# Designing a minibinder for a bacterial integron gene cassette protein

Target sequence: MKLLDEKLISRFRQIGEQIHTKNPLILAKFYAPWNDWEWLVSEYYPEANAFYGYVIKDGRWRWSYFSLPETVGWLQIERDTQFNECFFDI

Starting binder: QKLGTLRVRDSSGKSAVLSANQLELILLLVKRKSGSDEAVESVRSFIEEAVDGGEELALSEIVSAAKEISPDIDISESDFLDILEMNTVKFVNN

Predicted starting complex, target first:
Amino acid sequence: MKLLDEKLISRFRQIGEQIHTKNPLILAKFYAPWNDWEWLVSEYYPEANAFYGYVIKDGRWRWSYFSLPETVGWLQIERDTQFNECFFDI
Amino acid sequence: QKLGTLRVRDSSGKSAVLSANQLELILLLVKRKSGSDEAVESVRSFIEEAVDGGEELALSEIVSAAKEISPDIDISESDFLDILEMNTVKFVNN
């Protein structure tokens, strides 16, 4: 299943950057089924093929820029199709 | 020329090789923290000069290149290390 579709890409473009937002809107959730890795994604940078979001990896969690192709070369990353947009309040 | 391999070292002695993709992530962070395209170009130019010289860079020097343009930037070596760690898949051979 594709991680990005036109609807999600358009939604990232509509929201844009959320630099000065204390509780940014999370537009998508990605995860690795074999690991504890999750990404709560707030921004998409298509020219850099990169995202900004809350990365949950190996018992640590950080806001970070990330690129899925380099982050997960041998892992299959999936999009949570039941995730609805929500403001970050974790 | 494109950044093929760049070695970086933190103050604790850890070293890593940056990919071109990881360089772009670092530059995105510099832009986010500074709001300055000039600061981004300062960091990029500094790194490109080091690649031409074939030398290992200290992460503190990359921080300094950003601060040369944006002295109040809230960025540190650990911010760059977090990007690298969050974007590295380590293979463990048994």
């Amino acid at each position: 299943m594709k991680l990005l579709d036109e609807k999600l890409i358009s939604r990232f473009r509509q929201i844009g950057e959320q630099i000065h937002t204390k509780n940014p809107l999370i537009l998508a959730k990605f995860y690795a089924p074999w690991n504890d890795w999750e990404w709560l994604v707030s921004e998409y940078y298509p020219e850099a093929n990169a995202f900004y979001g809350y990365v949950i990896k190996d018992g640590r969690w950080r806001w970070s820029y990330f690129s899925l192709p380099e982050t997960v070369g041998w892992l299959q990353i999936e999009r949570d199709t039941q995730f609805n947009e929500c403001f970050f309040d974790i | 020329q494109k950044l093929g391999t760049l070695r970086v070292r933190d103050s604790s002695g850890k070293s890593a090789v940056l990919s071109a993709n990881q360089l772009e992530l670092i530059l995105l962070l510099v832009k986010r923290k500074s709001g300055s395209d000039e600061a981004v170009e300062s960091v990029r130019s500094f790194i490109e000069e080091a690649v031409d010289g074939g030398e290992e860079l200290a992460l503190s020097e990359i921080v300094s290149a950003a601060k040369e343009i944006s002295p109040d930037i809230d960025i540190s070596e650990s911010d760059f290390l977090d990007i690298l760690e969050m974007n590295t898949v380590k293979f463990v051979n048994n």

All structures and effects on binding here are computational predictions, not measurements.

## Mutant 1

Problem: The template, meaning the best binder so far, is the starting sequence. What does R32→W do in its first helix?

Solution: Predicted binding is greatly reduced. Arginine lies against target I19, Y52 and Y65, forms a salt bridge with E43 and hydrogen-bonds to Y65. Tryptophan lacks that charge, which may be why no reliable bound structure emerges.

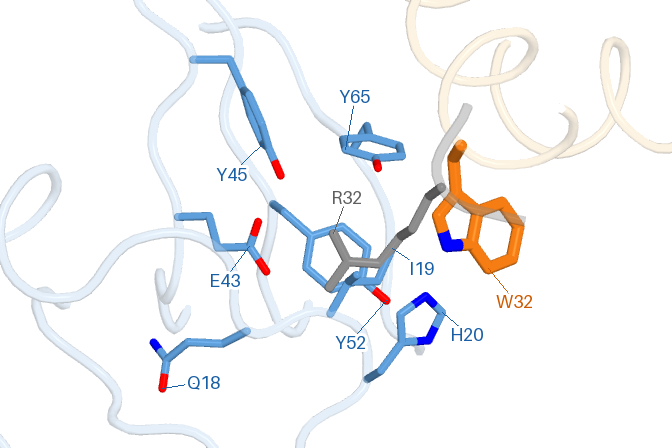
R32→W near target E43, Y52 and Y65, with the old side chain gray, the new orange and target residues blue. The close-ups each come from a single predicted structure, whose polar contacts are dashed; the text counts only contacts that most of the models share.

## Mutant 2

Problem: What follows from F46→L + D82→E, in helices 2 and 4?

Solution: Predicted binding is improved, and this becomes the template. Binder position 46 has no steady target contact either way. The longer E82 keeps the salt bridge to target R62 and also rests against it, a plausible benefit, though neither change is tested alone.

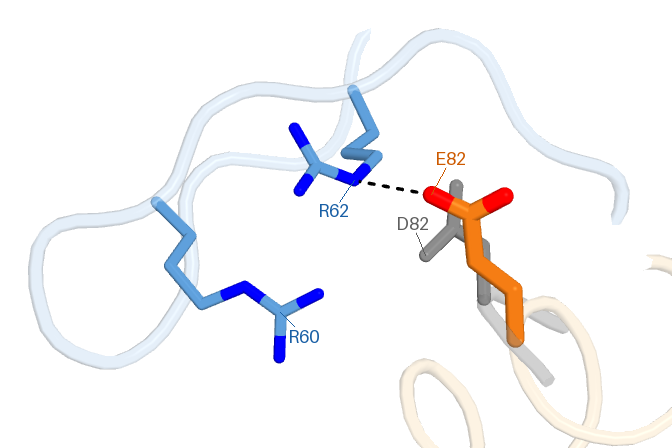
D82→E beside target R60 and R62.

## Mutant 3

Problem: How does E24→V + L25→F fare in helix 1?

Solution: Predicted affinity is lower. V24 only grazes target A48, which glutamate leans on. F25 adds target S67 to leucine's partners, Y65 and F66, but binder N87 loses its hydrogen bond to the S67 backbone. Either change could be responsible.

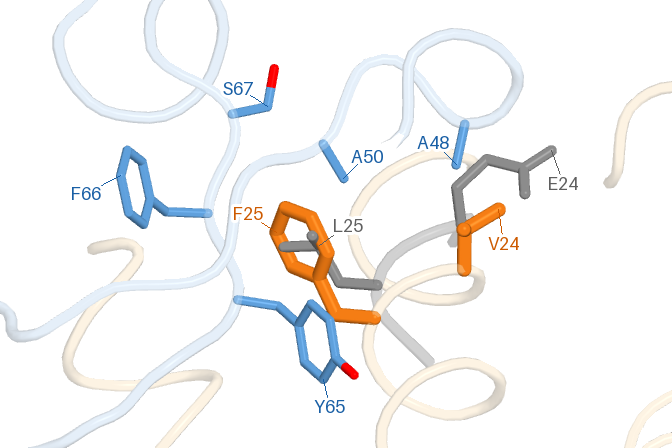
E24→V + L25→F near target A48, Y65 and F66.

## Mutant 4

Problem: What does M86→F do in helix 4?

Solution: Predicted binding is much weaker. Methionine sits against target V55 and R62, while phenylalanine also reaches K57 and R60. Despite the wider contact, a rigid ring may fit here less well than a flexible chain.

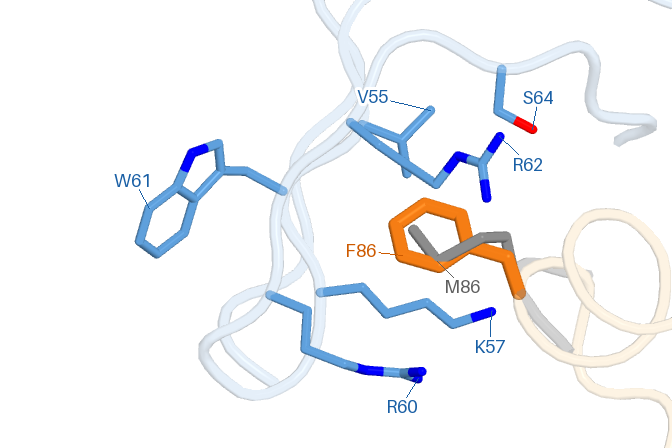
M86→F among target V55, K57, R60 and R62.

## Mutant 5

Problem: How does L29→F + E85→Q, in helices 1 and 4, compare?

Solution: This is a far poorer predicted binder. Either residue at binder position 29 merely brushes target Y65. Neutral Q85 gives up the salt bridge to target R60, a possible cost that cannot be separated from the other change.

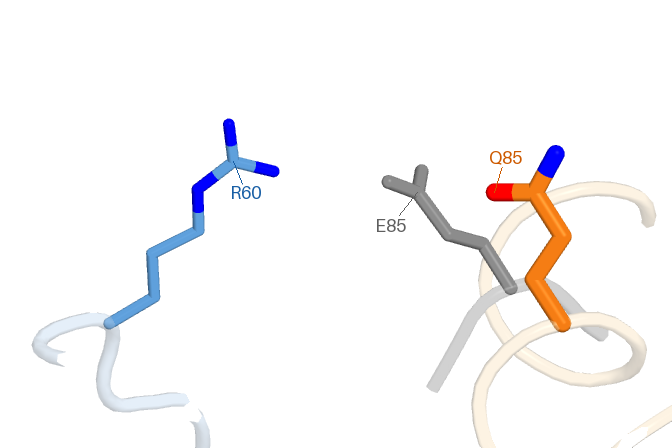
E85→Q beside target R60.

## Mutant 6

Problem: What happens with the isomer swap L25→I?

Solution: Predicted binding is reduced. Isoleucine keeps target F66 but trades Y65 for S67, and binder N21 loses its hold on target E70. Branching nearer the backbone may shift how helix 1 sits.

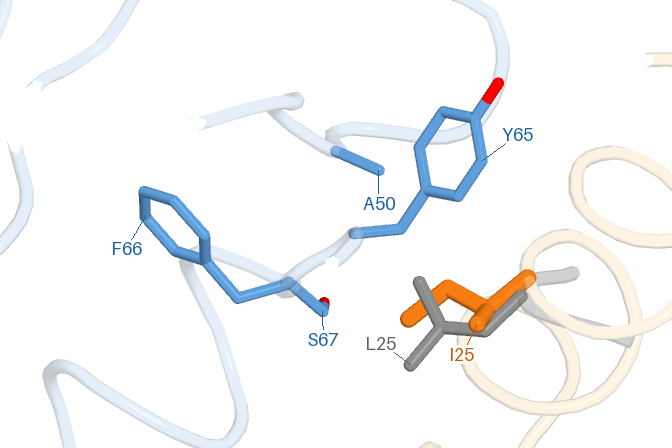
L25→I near target Y65, F66 and S67.

## Mutant 7

Problem: What about L25→E?

Solution: Predicted affinity is far lower, and the complex cannot be modelled with confidence. A charged group probably suits the rings of target Y65 and F66 poorly compared with hydrophobic leucine.

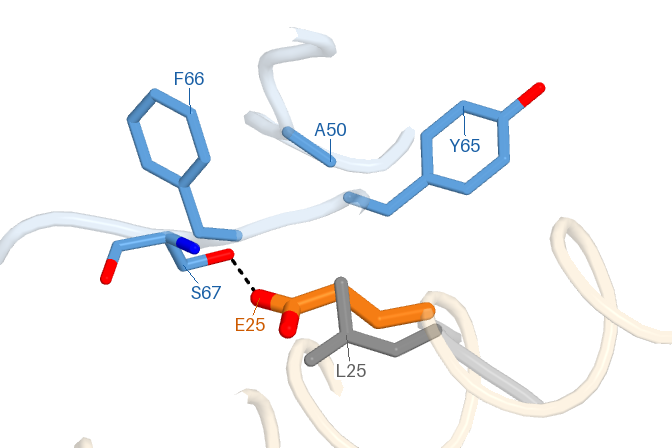
L25→E near target Y65 and F66.

## Mutant 8

Problem: How does Q1→R + M86→F fare?

Solution: It is expected to be a much weaker binder. The binder's first residue stays clear of steady target contact, while F86 meets target V55, R60 and R62. Mutant 4 suggests the ring alone suffices to explain the drop.

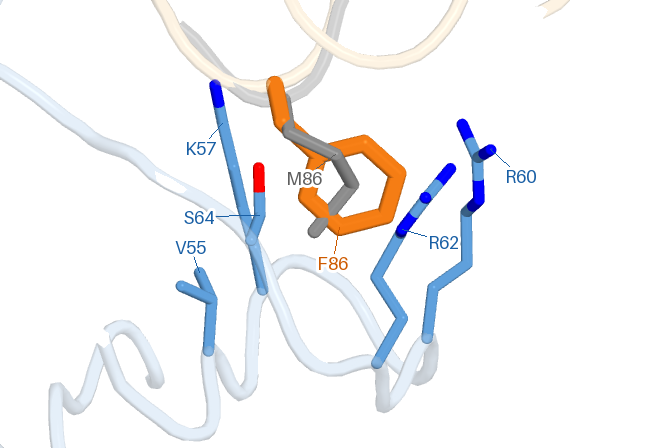
M86→F near target V55, R60 and R62.

## Mutant 9

Problem: What does I83→M do in helix 4?

Solution: Predicted binding is greatly improved, making this the template. Both side chains touch target Y65, so the contacts alone do not explain the gain. Flexible, unbranched methionine may settle more comfortably against the ring.

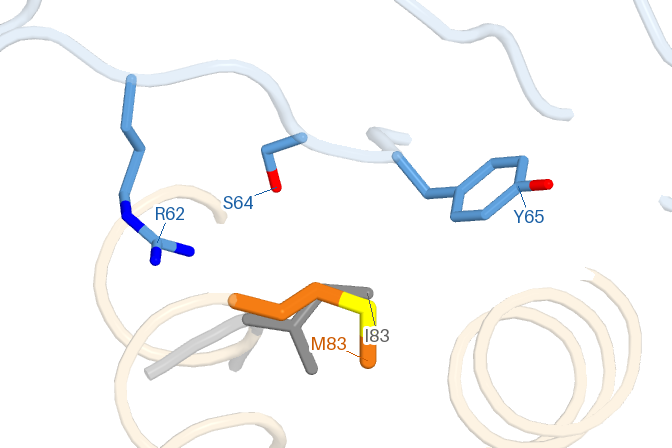
I83→M near target S64 and Y65.

## Mutant 10

Problem: What is the effect of N87→L in helix 4?

Solution: Predicted binding is weaker. Asparagine hydrogen-bonds to target T71 and to the backbone of Y65 and S67. Leucine is similar in size and still touches target F66, but cannot make those bonds, which likely explains the loss.

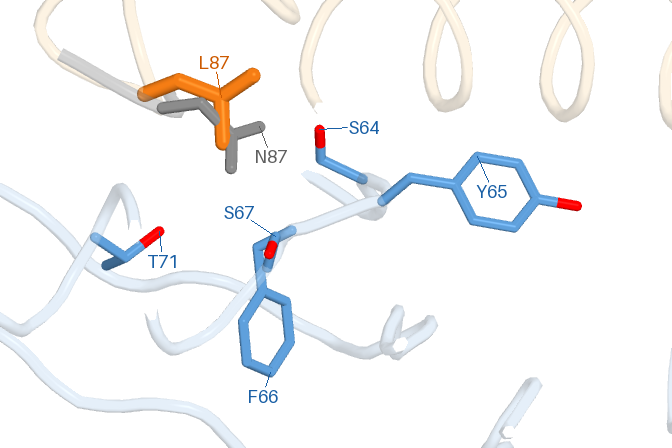
N87→L near target Y65, F66, S67 and T71.

## Mutant 11

Problem: What comes of shortening a side chain with E85→D?

Solution: Predicted binding is essentially unchanged, so the template stays. Aspartate keeps the salt bridge to target R60 and gains a backbone hydrogen bond with K57, while binder M83 slips off target Y65. Either acid appears to serve.

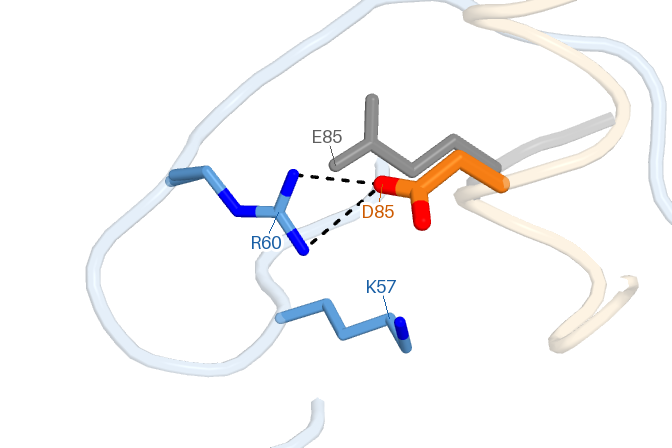
E85→D beside target K57 and R60.

## Mutant 12

Problem: How does L29→Y + E82→T compare?

Solution: Predicted affinity falls sharply. Y29 presses on target Y65 more than leucine does, but binder M83 loses that ring. T82 touches target R62 without a salt bridge. Crowding, lost charge or both may be responsible.

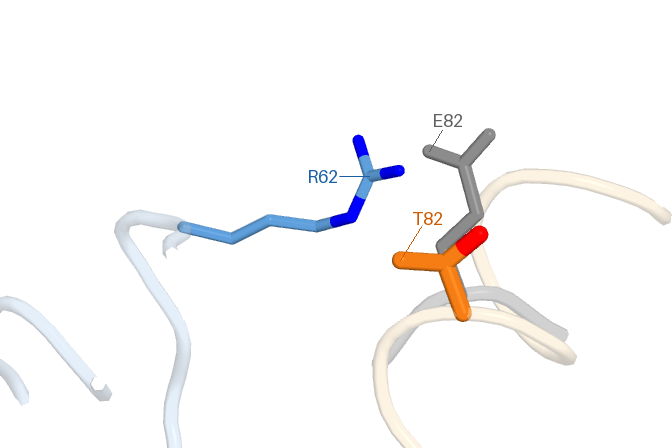
E82→T beside target R62.

## Mutant 13

Problem: What follows from E82→F + N87→F?

Solution: The mutant is a much poorer predicted binder. F82 spreads across the target from V55 to S64 but cannot pair with R62's charge. F87 moves to target E70, without asparagine's hydrogen bonds. New salt bridges elsewhere in this shifted pose apparently fail to compensate.

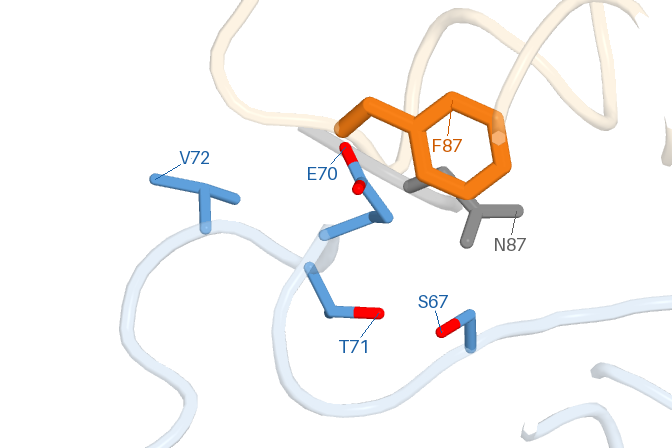
N87→F near target S67, E70 and T71, with the old binder overlaid on the new pose.

## Mutant 14

Problem: What does L25→W do?

Solution: Predicted binding is far weaker. Tryptophan keeps target Y65 and F66 and adds S67, while binder L28 loses target A48. Taken with the earlier substitutions, this suggests the site prefers leucine's shape as well as its hydrophobicity.

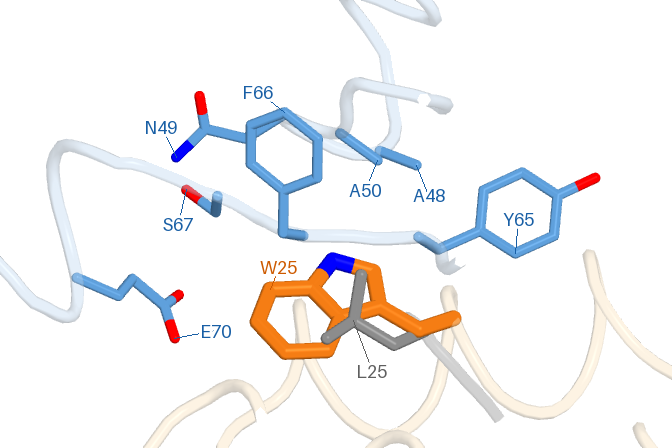
L25→W near target A48, Y65, F66 and S67.

## Mutant 15

Problem: How does E85→Q + N87→D, which moves a negative charge along helix 4, fare?

Solution: Predicted binding is reduced. Q85 forfeits the salt bridge to target R60. D87 still bonds to the target's S67 backbone but, lacking an amide hydrogen donor, no longer to Y65 or T71. Both losses may contribute.

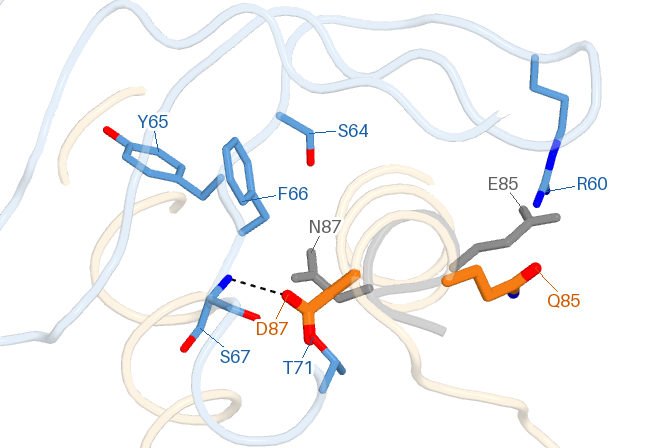
E85→Q + N87→D near target R60, Y65, S67 and T71.

## Mutant 16

Problem: What happens with N21→L + N87→Q, in helices 1 and 4?

Solution: Predicted affinity is much lower. L21 loses asparagine's hydrogen bond to target E70 and only skims the nearby surface. Q87 retains the bond to target S67 but drops those to Y65 and T71.

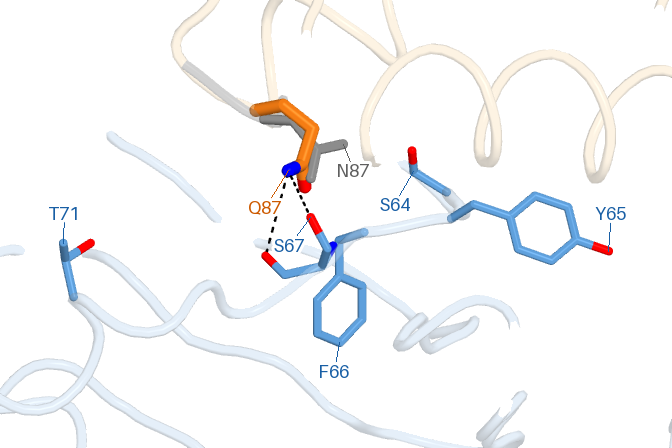
N87→Q near target Y65, S67 and T71.

## Mutant 17

Problem: How does M83→Q + M86→Y compare?

Solution: It is expected to bind far more weakly. Q83 still meets target Y65, though with a polar tip. Y86 adds target K57 to V55 and R62. The result echoes phenylalanine at 86, but the two changes are not separated.

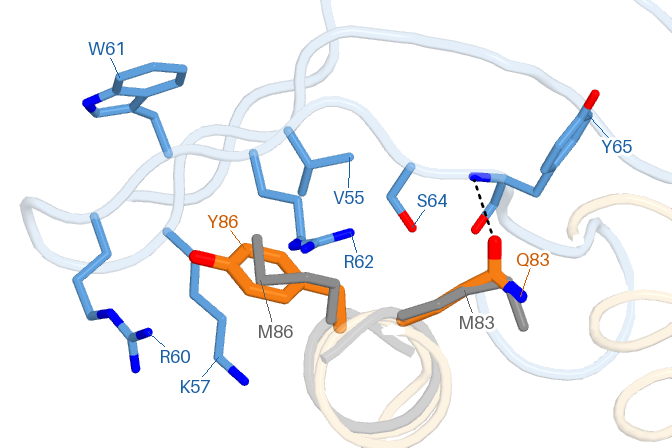
M83→Q + M86→Y near target V55, R62 and Y65.

## Mutant 18

Problem: What does N87→Q do alone?

Solution: Predicted binding is weaker. Glutamine keeps target F66 and S67, but its extra carbon seems to misplace the amide for Y65 and T71. The drop is smaller than in mutant 16, suggesting that N21→L adds its own cost there.

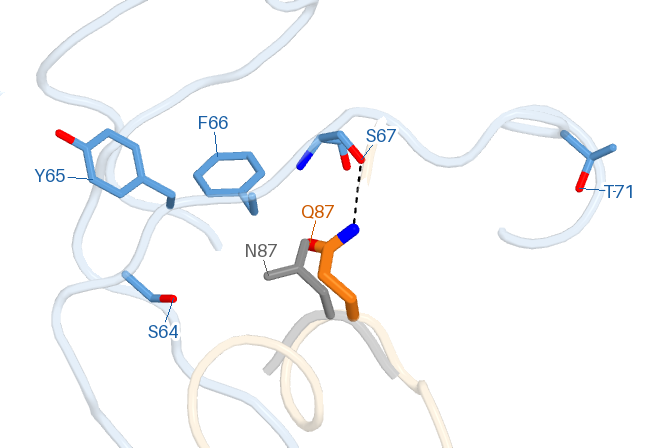
N87→Q beside target F66, S67 and T71.

## Mutant 19

Problem: What follows from R32→I + M86→W?

Solution: Predicted binding is greatly reduced. I32 touches target Y45 and Y65 but loses the E43 salt bridge and Y65 hydrogen bond. W86 extends to target K57, R60 and W61. Both positions have resisted change before, so either could contribute.

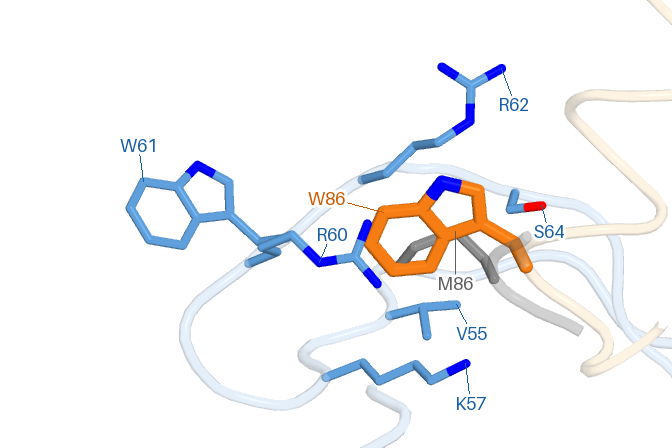
M86→W among target V55, K57, R60, W61 and R62.

## The resulting design

The best design is mutant 9, carrying F46→L + D82→E + I83→M. It has a confidently modelled interface and far stronger predicted binding than the start.

Final binder: QKLGTLRVRDSSGKSAVLSANQLELILLLVKRKSGSDEAVESVRSLIEEAVDGGEELALSEIVSAAKEISPDIDISESDFLEMLEMNTVKFVNN

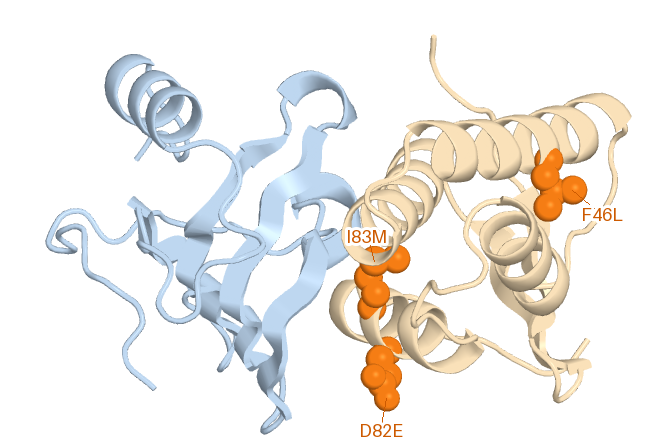
The final complex, with the target pale blue, the binder pale orange and changed side chains as orange spheres.

## What this target wants

The predictions favor a binder whose first and fourth helices cover target Y65 and F66 with well-fitted hydrophobic side chains: leucine at 25 and methionine at 83. A flexible methionine at 86 suits target V55 and R62.

Around these, the models favor matched polar partners. Binder R32 pairs with target E43 and Y65, and binder N87 has the length and amide to bond with the target's backbone and T71. With less direct evidence, they support asparagine at 21 for target E70, glutamate at 82 for target R62, and either acid at 85 for target R60.

Avoid aromatic rings at 25 and 86, a negative charge at 25, and changes that remove the polar interactions of 32 or 87. Touching more of the target does not in itself improve predicted binding.